# Mutating a minibinder against a bacterial peptidase C39-like protein

The target was a bacterial peptidase C39-like domain-containing protein.

Target sequence: MPDIVLNVPLVGQKTGLDGRPLMQPDPSGRMAQHGWMACWYASACMVSYFYRPGPRLGLPTVWQADAGLTLQAVNSLAMAEGLKTIAKPAAGLTCDTIADLLRRHGPIWAAGTYLDGHPMAGHAIVLTGVQTPFVLYNDPWEPKAKKRPAQWINSHLLNIPNALLVKDQTRS

Starting binder sequence: MITEEDLKWIEDLVERQAKNMVNQFEIAVLYVNGPSDEELVEAFIGITKFFADSIAESIKVYLEYR

Folding the sequences together gives this model.
Amino acid sequence: MPDIVLNVPLVGQKTGLDGRPLMQPDPSGRMAQHGWMACWYASACMVSYFYRPGPRLGLPTVWQADAGLTLQAVNSLAMAEGLKTIAKPAAGLTCDTIADLLRRHGPIWAAGTYLDGHPMAGHAIVLTGVQTPFVLYNDPWEPKAKKRPAQWINSHLLNIPNALLVKDQTRS
Amino acid sequence: MITEEDLKWIEDLVERQAKNMVNQFEIAVLYVNGPSDEELVEAFIGITKFFADSIAESIKVYLEYR
């Protein structure tokens, strides 16, 4: 499978590209940095911005200050932002299978133990390309574009059926 | 100076982050492949330190911008 690189905008979860804290109101109306748990939100934004840089579909209706995404709520995220689950390939996530998925589906929201320095923390990232033997991805944490061997991407994927989300391109 | 309103905000933040920490422990126990007991203990220590750091930084930013 040939290599592929998608130009996916980088979105930070707690810090903007300018290095400043991202501030949002809490329920009391006070502004604070609420994105510490918002990797799932920022990663969904990146997928959507690849197709349309304008306003989100329904992603803001699932936003909650200082709330990580529960595994039960992954389907609610997907419905809100027009995403769909794709299955892990039978051969696993390799450079070839990821490149094929990226060609067919665009950027991939992926849930795994992908947070550097925190070896078992659940974290959402966006797979953006393959430059064999590496998989390219955007990490909303810093935020930063990163690369890792496909074996690492595969072995760190969470063992849940909806760990991989893509834009649902079936228009109604 | 720190007000009663600020203290309530901090208490609410800590409660929300405690819920997030429990969710991360659940992920580590149930949905990560094959951790040894030793790896799981290390993960719980790391997750706890992560949430302590996030609370401290959130408080610093809140006090700067209030």
């Amino acid at each position: 499978m040939p290599d592929i690189v998608l130009n996916v905008p980088l979105v930070g979860q707690k810090t903007g590209l300018d290095g400043r804290p991202l501030m949002q109101p809490d329920p009391s109306g006070r502004m604070a940095q609420h994105g510490w748990m918002a990797c799932w939100y920022a990663s969904a934004c990146m997928v959507s911005y690849f197709y349309r840089p304008g306003p989100r579909l329904g992603l803001p209706t699932v936003w909650q200050a200082d709330a990580g995404l529960t595994l039960q709520a992954v389907n609610s995220l997907a419905m809100a932002e027009g995403l769909k689950t794709i299955a892990k390939p039978a051969a696993g996530l390799t450079c070839d299978t990821i490149a094929d998925l990226l060609r067919r589906h665009g950027p991939i929201w992926a849930a795994g133990t992908y947070l550097d320095g925190h070896p078992m923390a659940g974290h959402a990232i966006v797979l953006t390309g393959v430059q064999t033997p590496f998989v390219l991805y955007n990490d909303p944490w810093e935020p930063k574009a990163k690369k890792r061997p496909a074996q690492w991407i595969n072995s760190h994927l969470l063992n849940i059926p909806n760990a991989l989300l893509v834009k649902d391109q079936t228009r109604s | 100076m720190i007000t009663e309103e600020d203290l309530k905000w901090i208490e609410d933040l800590v409660e929300r982050q405690a819920k997030n920490m429990v969710n991360q422990f659940e992920i580590a126990v149930l949905y990560v492949n094959g951790p040894s007991d030793e790896e799981l203990v290390e993960a719980f220590i790391g997750i706890t330190k992560f949430f302590a750091d996030s609370i401290a930084e959130s408080i610093k930013v809140y006090l700067e911008y209030r």

All structures and outcomes here were predicted by computer, and none has been tested experimentally.

1. The starting design served as the template, and the first mutation was Tyr65→Trp, in the binder's second helix. The tyrosine had rested against the target's Pro21 and Met23. Modeling suggested that the binder lost affinity. Tryptophan kept only Met23, perhaps because its larger ring fitted the spot less well.

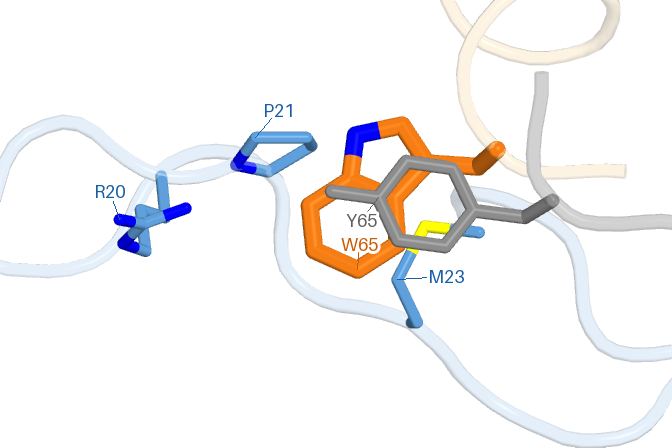
Tyr65→Trp beside the target's Arg20, Pro21 and Met23, with the old side chain gray, the new one orange and target residues blue. In every panel, a dashed line is a polar contact in that particular model; some don't hold up in repeat predictions, and the text doesn't count them.

2. Arg16→His, in the first helix, replaced an arginine that formed a salt bridge with the target's Asp66. It likely made the binder looser than the template. Histidine touched the target's Ala67 and hydrogen-bonded to the backbone of Ala65 and Asp66, but this apparently did not make up for the lost charge pair.

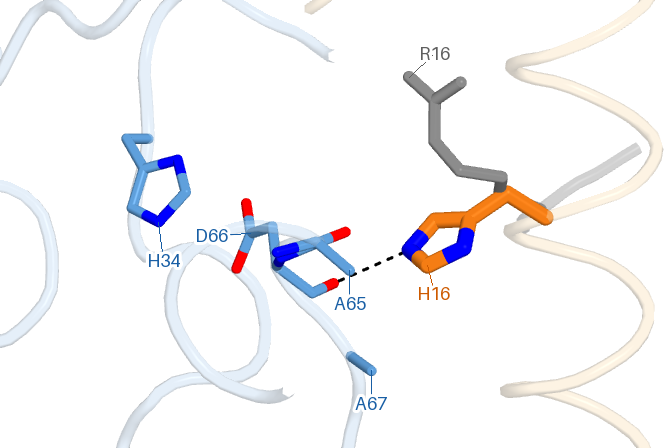
Arg16→His with the target's His34, Ala65, Asp66 and Ala67.

3. Asn20→Leu changed a first-helix residue that touched the target's Met37 and hydrogen-bonded to the backbone of Asp66 and Gly68. The predicted affinity declined. Leucine met Met37 and Ala67, but its side chain cannot form hydrogen bonds, which probably left that target loop short of a polar partner.

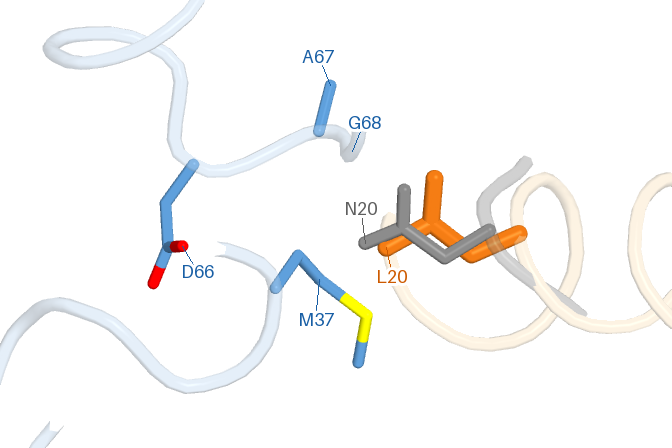
Asn20→Leu with the target's Met37, Asp66, Ala67 and Gly68.

4. Glu57→Ser shortened a second-helix side chain lying against the target's Trp36. With this variant, binding was expected to stay level with the template. Serine still touched Trp36, and the binder's Asp53 joined it, suggesting that the glutamate's length and charge were dispensable.

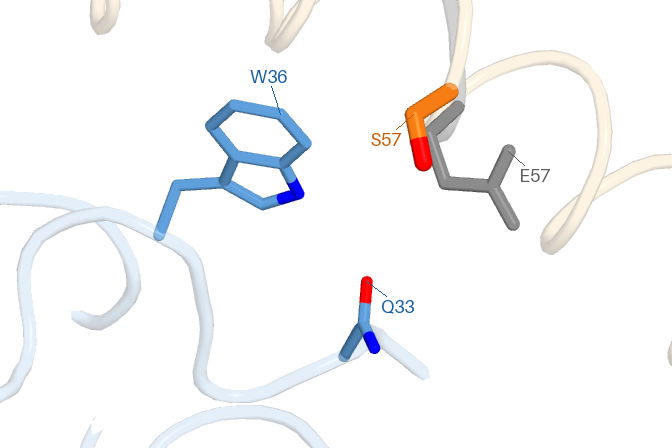
Glu57→Ser with the target's Gln33 and Trp36.

5. Ser54→Trp altered another second-helix neighbor of the target's Trp36. Carrying it, the binder was probably weaker than the template. The new ring reached Trp36, Met37 and Asp66, but elsewhere the binder's Val61 and Tyr65 lost the target's Pro21, and its Trp9 lost Ala32. So much bulk may have pushed the helices out of position.

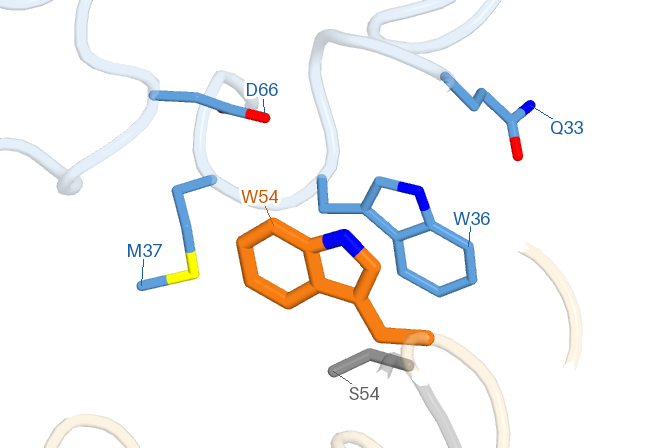
Ser54→Trp with the target's Gln33, Trp36, Met37 and Asp66.

6. Ser54→Asn changed the same serine beside the target's Trp36. Modeling suggested that the binder retained its affinity. Asparagine also touched just Trp36, so a modest polar side chain seemed to fit without adding anything.

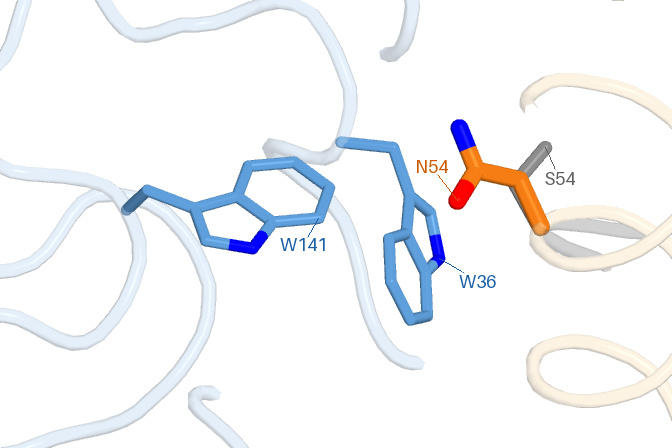
Ser54→Asn with the target's Trp36 and Trp141.

7. Tyr31→Arg fell in the loop between the binder's helices, where tyrosine contacted the target's Leu71 and Ile160 and made a backbone hydrogen bond with Asn159. The result was likely a looser binder. Arginine only grazed the target's Thr113, Met120 and Leu158, and the binder's Val32 lost Met120. A flexible, charged chain probably suited this greasy patch less than a ring did.

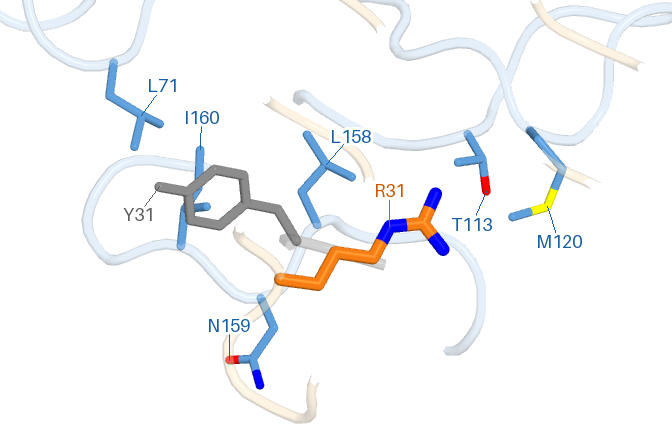
Tyr31→Arg with the target's Leu71, Thr113, Met120, Leu158, Asn159 and Ile160.

8. Gln24→Ile replaced a first-helix glutamine that touched the target's Ala121 and hydrogen-bonded to the backbone of Gly122. Computed affinity fell below the template's. Isoleucine contacted Met37 and Ala121 but gave up the hydrogen bond, a plausible cause that echoed step 3.

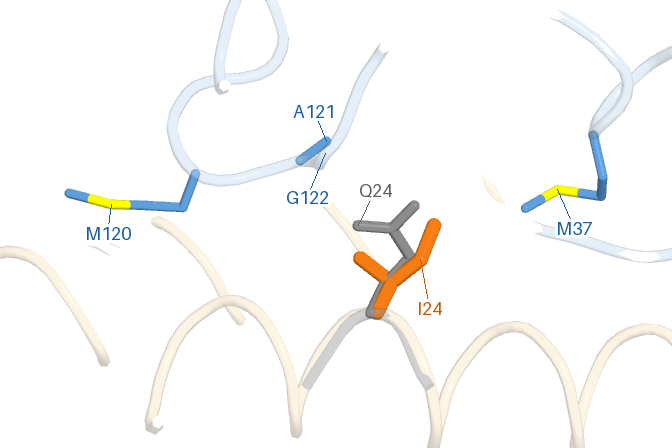
Gln24→Ile with the target's Met37, Met120, Ala121 and Gly122.

9. Phe50→Lys removed a second-helix ring nestled among the target's Met37, Leu115, His118 and Trp141. Binding was expected to hold steady. Lysine kept all these neighbors, and the binder's Ile47 picked up the target's Ala121. The long hydrocarbon stem of lysine may have stood in for the ring.

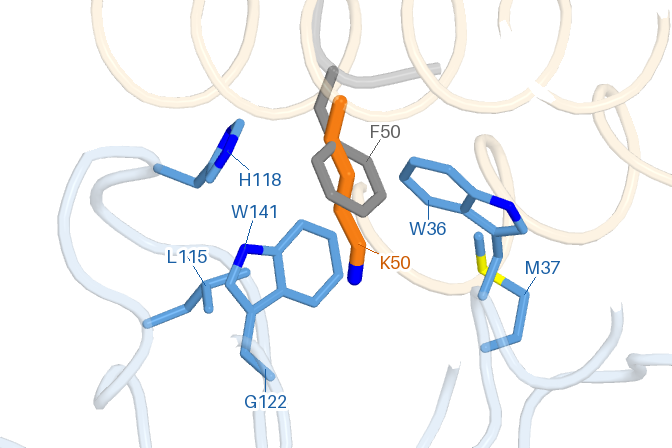
Phe50→Lys with the target's Trp36, Met37, Leu115, His118, Gly122 and Trp141.

10. Tyr65→Asn returned to the tyrosine on the target's Pro21 and Met23. With asparagine there, the binder was probably weaker than the template. Like tryptophan, it held only Met23. Tyrosine's shape may have suited this site better than either a larger or a smaller side chain.

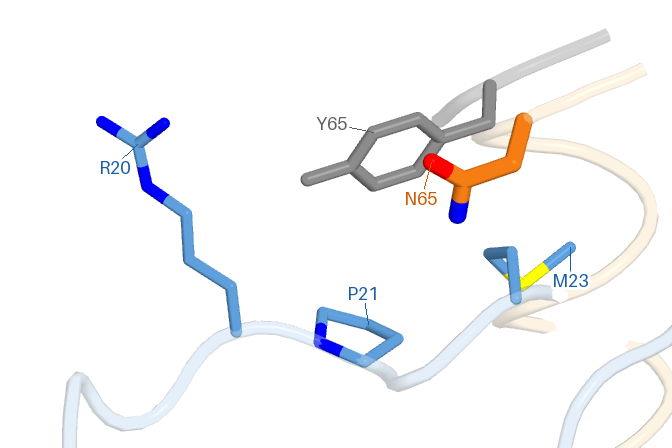
Tyr65→Asn with the target's Arg20, Pro21 and Met23.

11. Ser58→Pro replaced a second-helix serine that hydrogen-bonded to the target's Trp36. Modeling suggested that affinity was preserved, although proline usually strains a helix. Proline and the binder's Asp53 both lay against Trp36, perhaps offsetting the lost bond. The binder's Tyr65 also slipped off Pro21, so losing that contact may not fully explain steps 1 and 10.

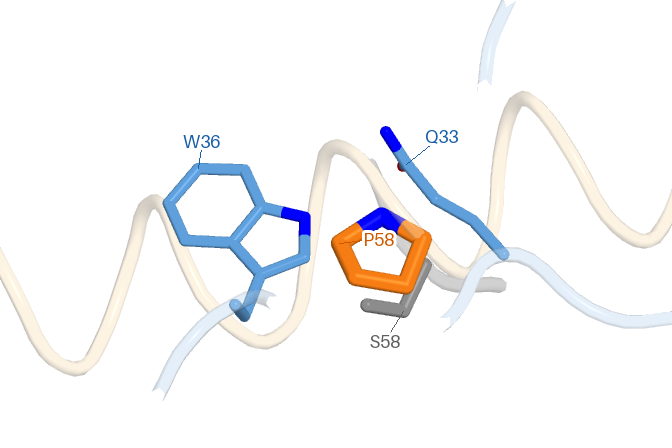
Ser58→Pro with the target's Gln33 and Trp36.

12. Glu5→Tyr, early in the first helix, changed a residue salt-bridged to the target's Arg30. It likely left the binder neither tighter nor looser. Tyrosine leaned on Arg30 instead, and the binder's Asp6 still paired with that arginine, which may have made the glutamate's charge redundant.

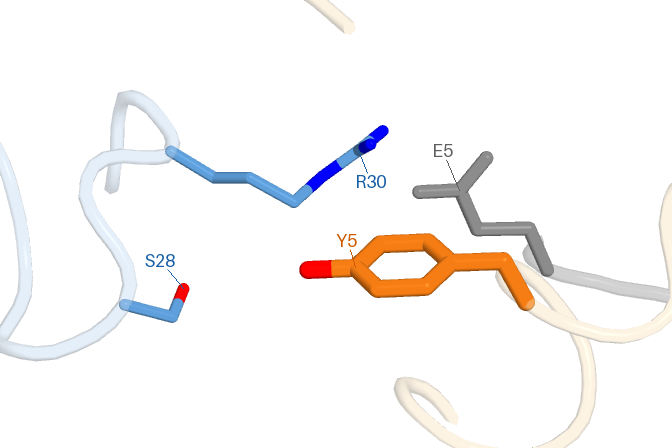
Glu5→Tyr with the target's Ser28 and Arg30.

13. Ala28→Asp altered a small first-helix residue tucked against the target's Met120. The predicted affinity was a step down from the template. The aspartate could not be placed reliably, so its contacts offered no explanation, though a charge beside a nonpolar methionine was plausibly unfavorable.

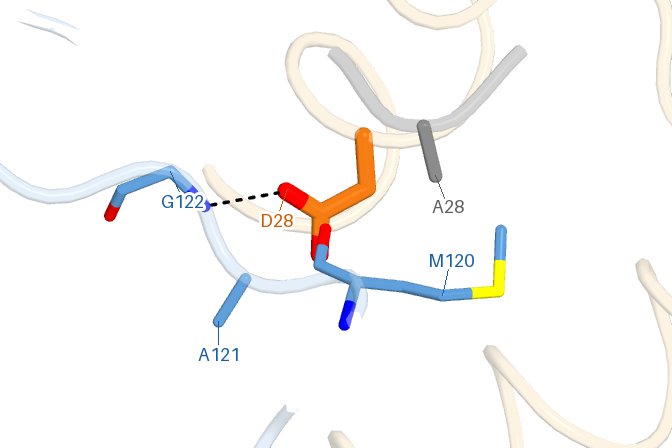
Ala28→Asp with the target's Met120, Ala121 and Gly122.

14. Ser54→Ile revisited the serine next to the target's Trp36. Binding was expected to increase greatly, and this variant became the template. Isoleucine touched both Trp36 and Trp141, probably because it was greasy enough to suit the rings, unlike serine or asparagine, yet more compact than tryptophan. The surroundings shifted too. The binder's Ile47 gained Met120, Phe50 gained Ala121, and Asp53 hydrogen-bonded to His118. Meanwhile its Trp9 lost Ala32, Val32 lost Met120, and Tyr31 lost the backbone bond to Asn159.

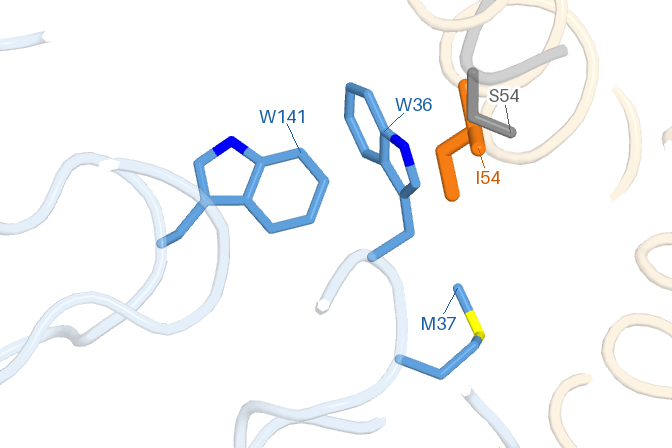
Ser54→Ile with the target's Trp36, Met37 and Trp141.

15. Leu30→Arg, made on the Ile54 template, replaced a first-helix leucine touching the target's Leu71. Carrying it, the binder was probably weaker. The arginine found no lasting partner, and the contacts that the binder's Ile47, Phe50 and Asp53 had gained in step 14 disappeared, although its Val32 and Ala43 now met Met120. Trading a nonpolar contact for a charge may have unsettled the fit.

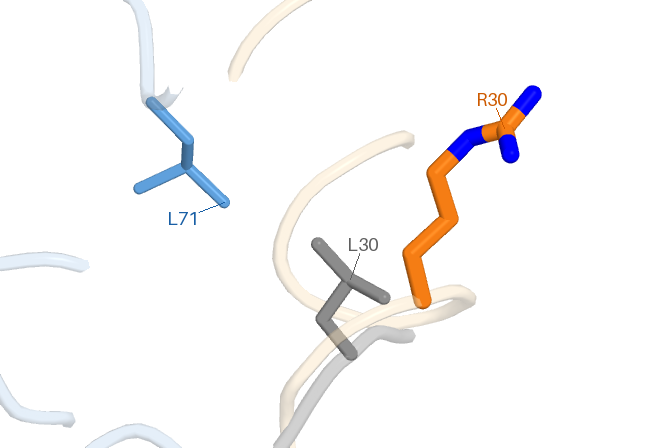
Leu30→Arg with the target's Leu71.

16. Gly46→Glu, also on the Ile54 template, changed a second-helix glycine that only brushed the target's Met120. Modeling suggested that the binder gained affinity, and the mutation was kept. Glutamate settled against Met120, as did the binder's Ala43, while its Arg16 reached the target's Pro27. No salt bridge appeared for the glutamate, so the gain may have come from its hydrocarbon portion or from a helix steadier without glycine.

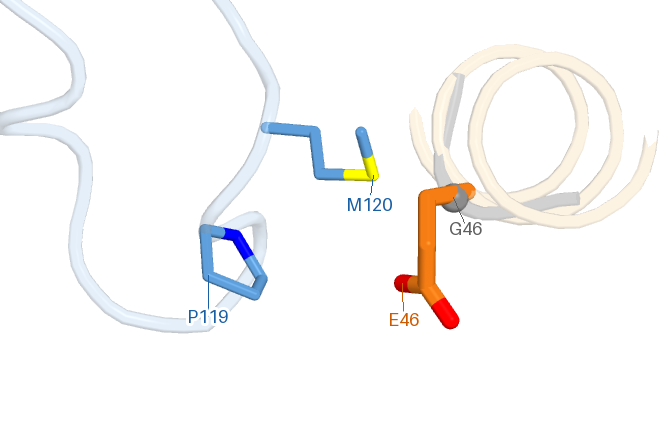
Gly46→Glu with the target's Pro119 and Met120.

The best design combined Ser54→Ile and Gly46→Glu. It was predicted to bind far better than the starting design, with a confidently modeled interface.

Final binder sequence: MITEEDLKWIEDLVERQAKNMVNQFEIAVLYVNGPSDEELVEAFIEITKFFADIIAESIKVYLEYR

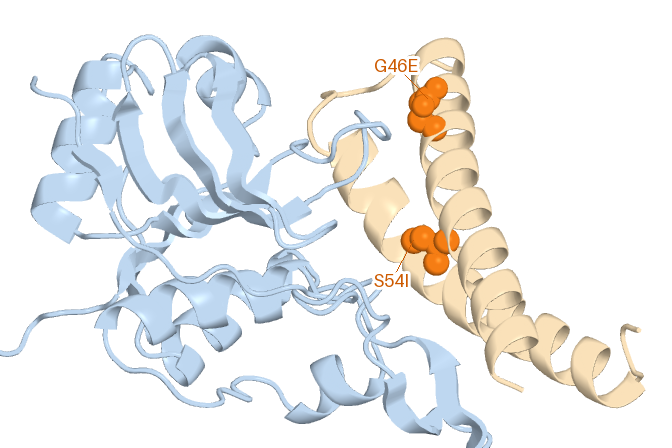
The final complex, with the target pale blue, the binder pale orange and the side chains that differ from the start as orange spheres.

For this target, the predictions favored a medium-sized hydrophobic side chain at binder position 54, against the target's Trp36 and Trp141. They also favored close contact around the target's Met120, supplied by the binder's Ala28, Ala43, Glu46 and Ile47, and nonpolar cover for the target's Leu71 and Leu158, supplied by Ile27, Leu30 and Tyr31. Tyrosine was preferred at binder position 65, beside the target's Met23.

Polar side chains were favored where the target offered backbone: the binder's Asn20 for Asp66 and Gly68, and its Gln24 for Gly122. Arginine was preferred to histidine at binder position 16, where it paired with the target's Asp66 at first and Asp26 in the final design. Binder positions 5, 50, 57 and 58 each tolerated the one substitution tried.

The predictions argued against aspartate at binder position 28, arginine at 30 or 31, tryptophan's bulk at 54, and swapping the hydrogen bonds at 20 and 24 for greasy contacts.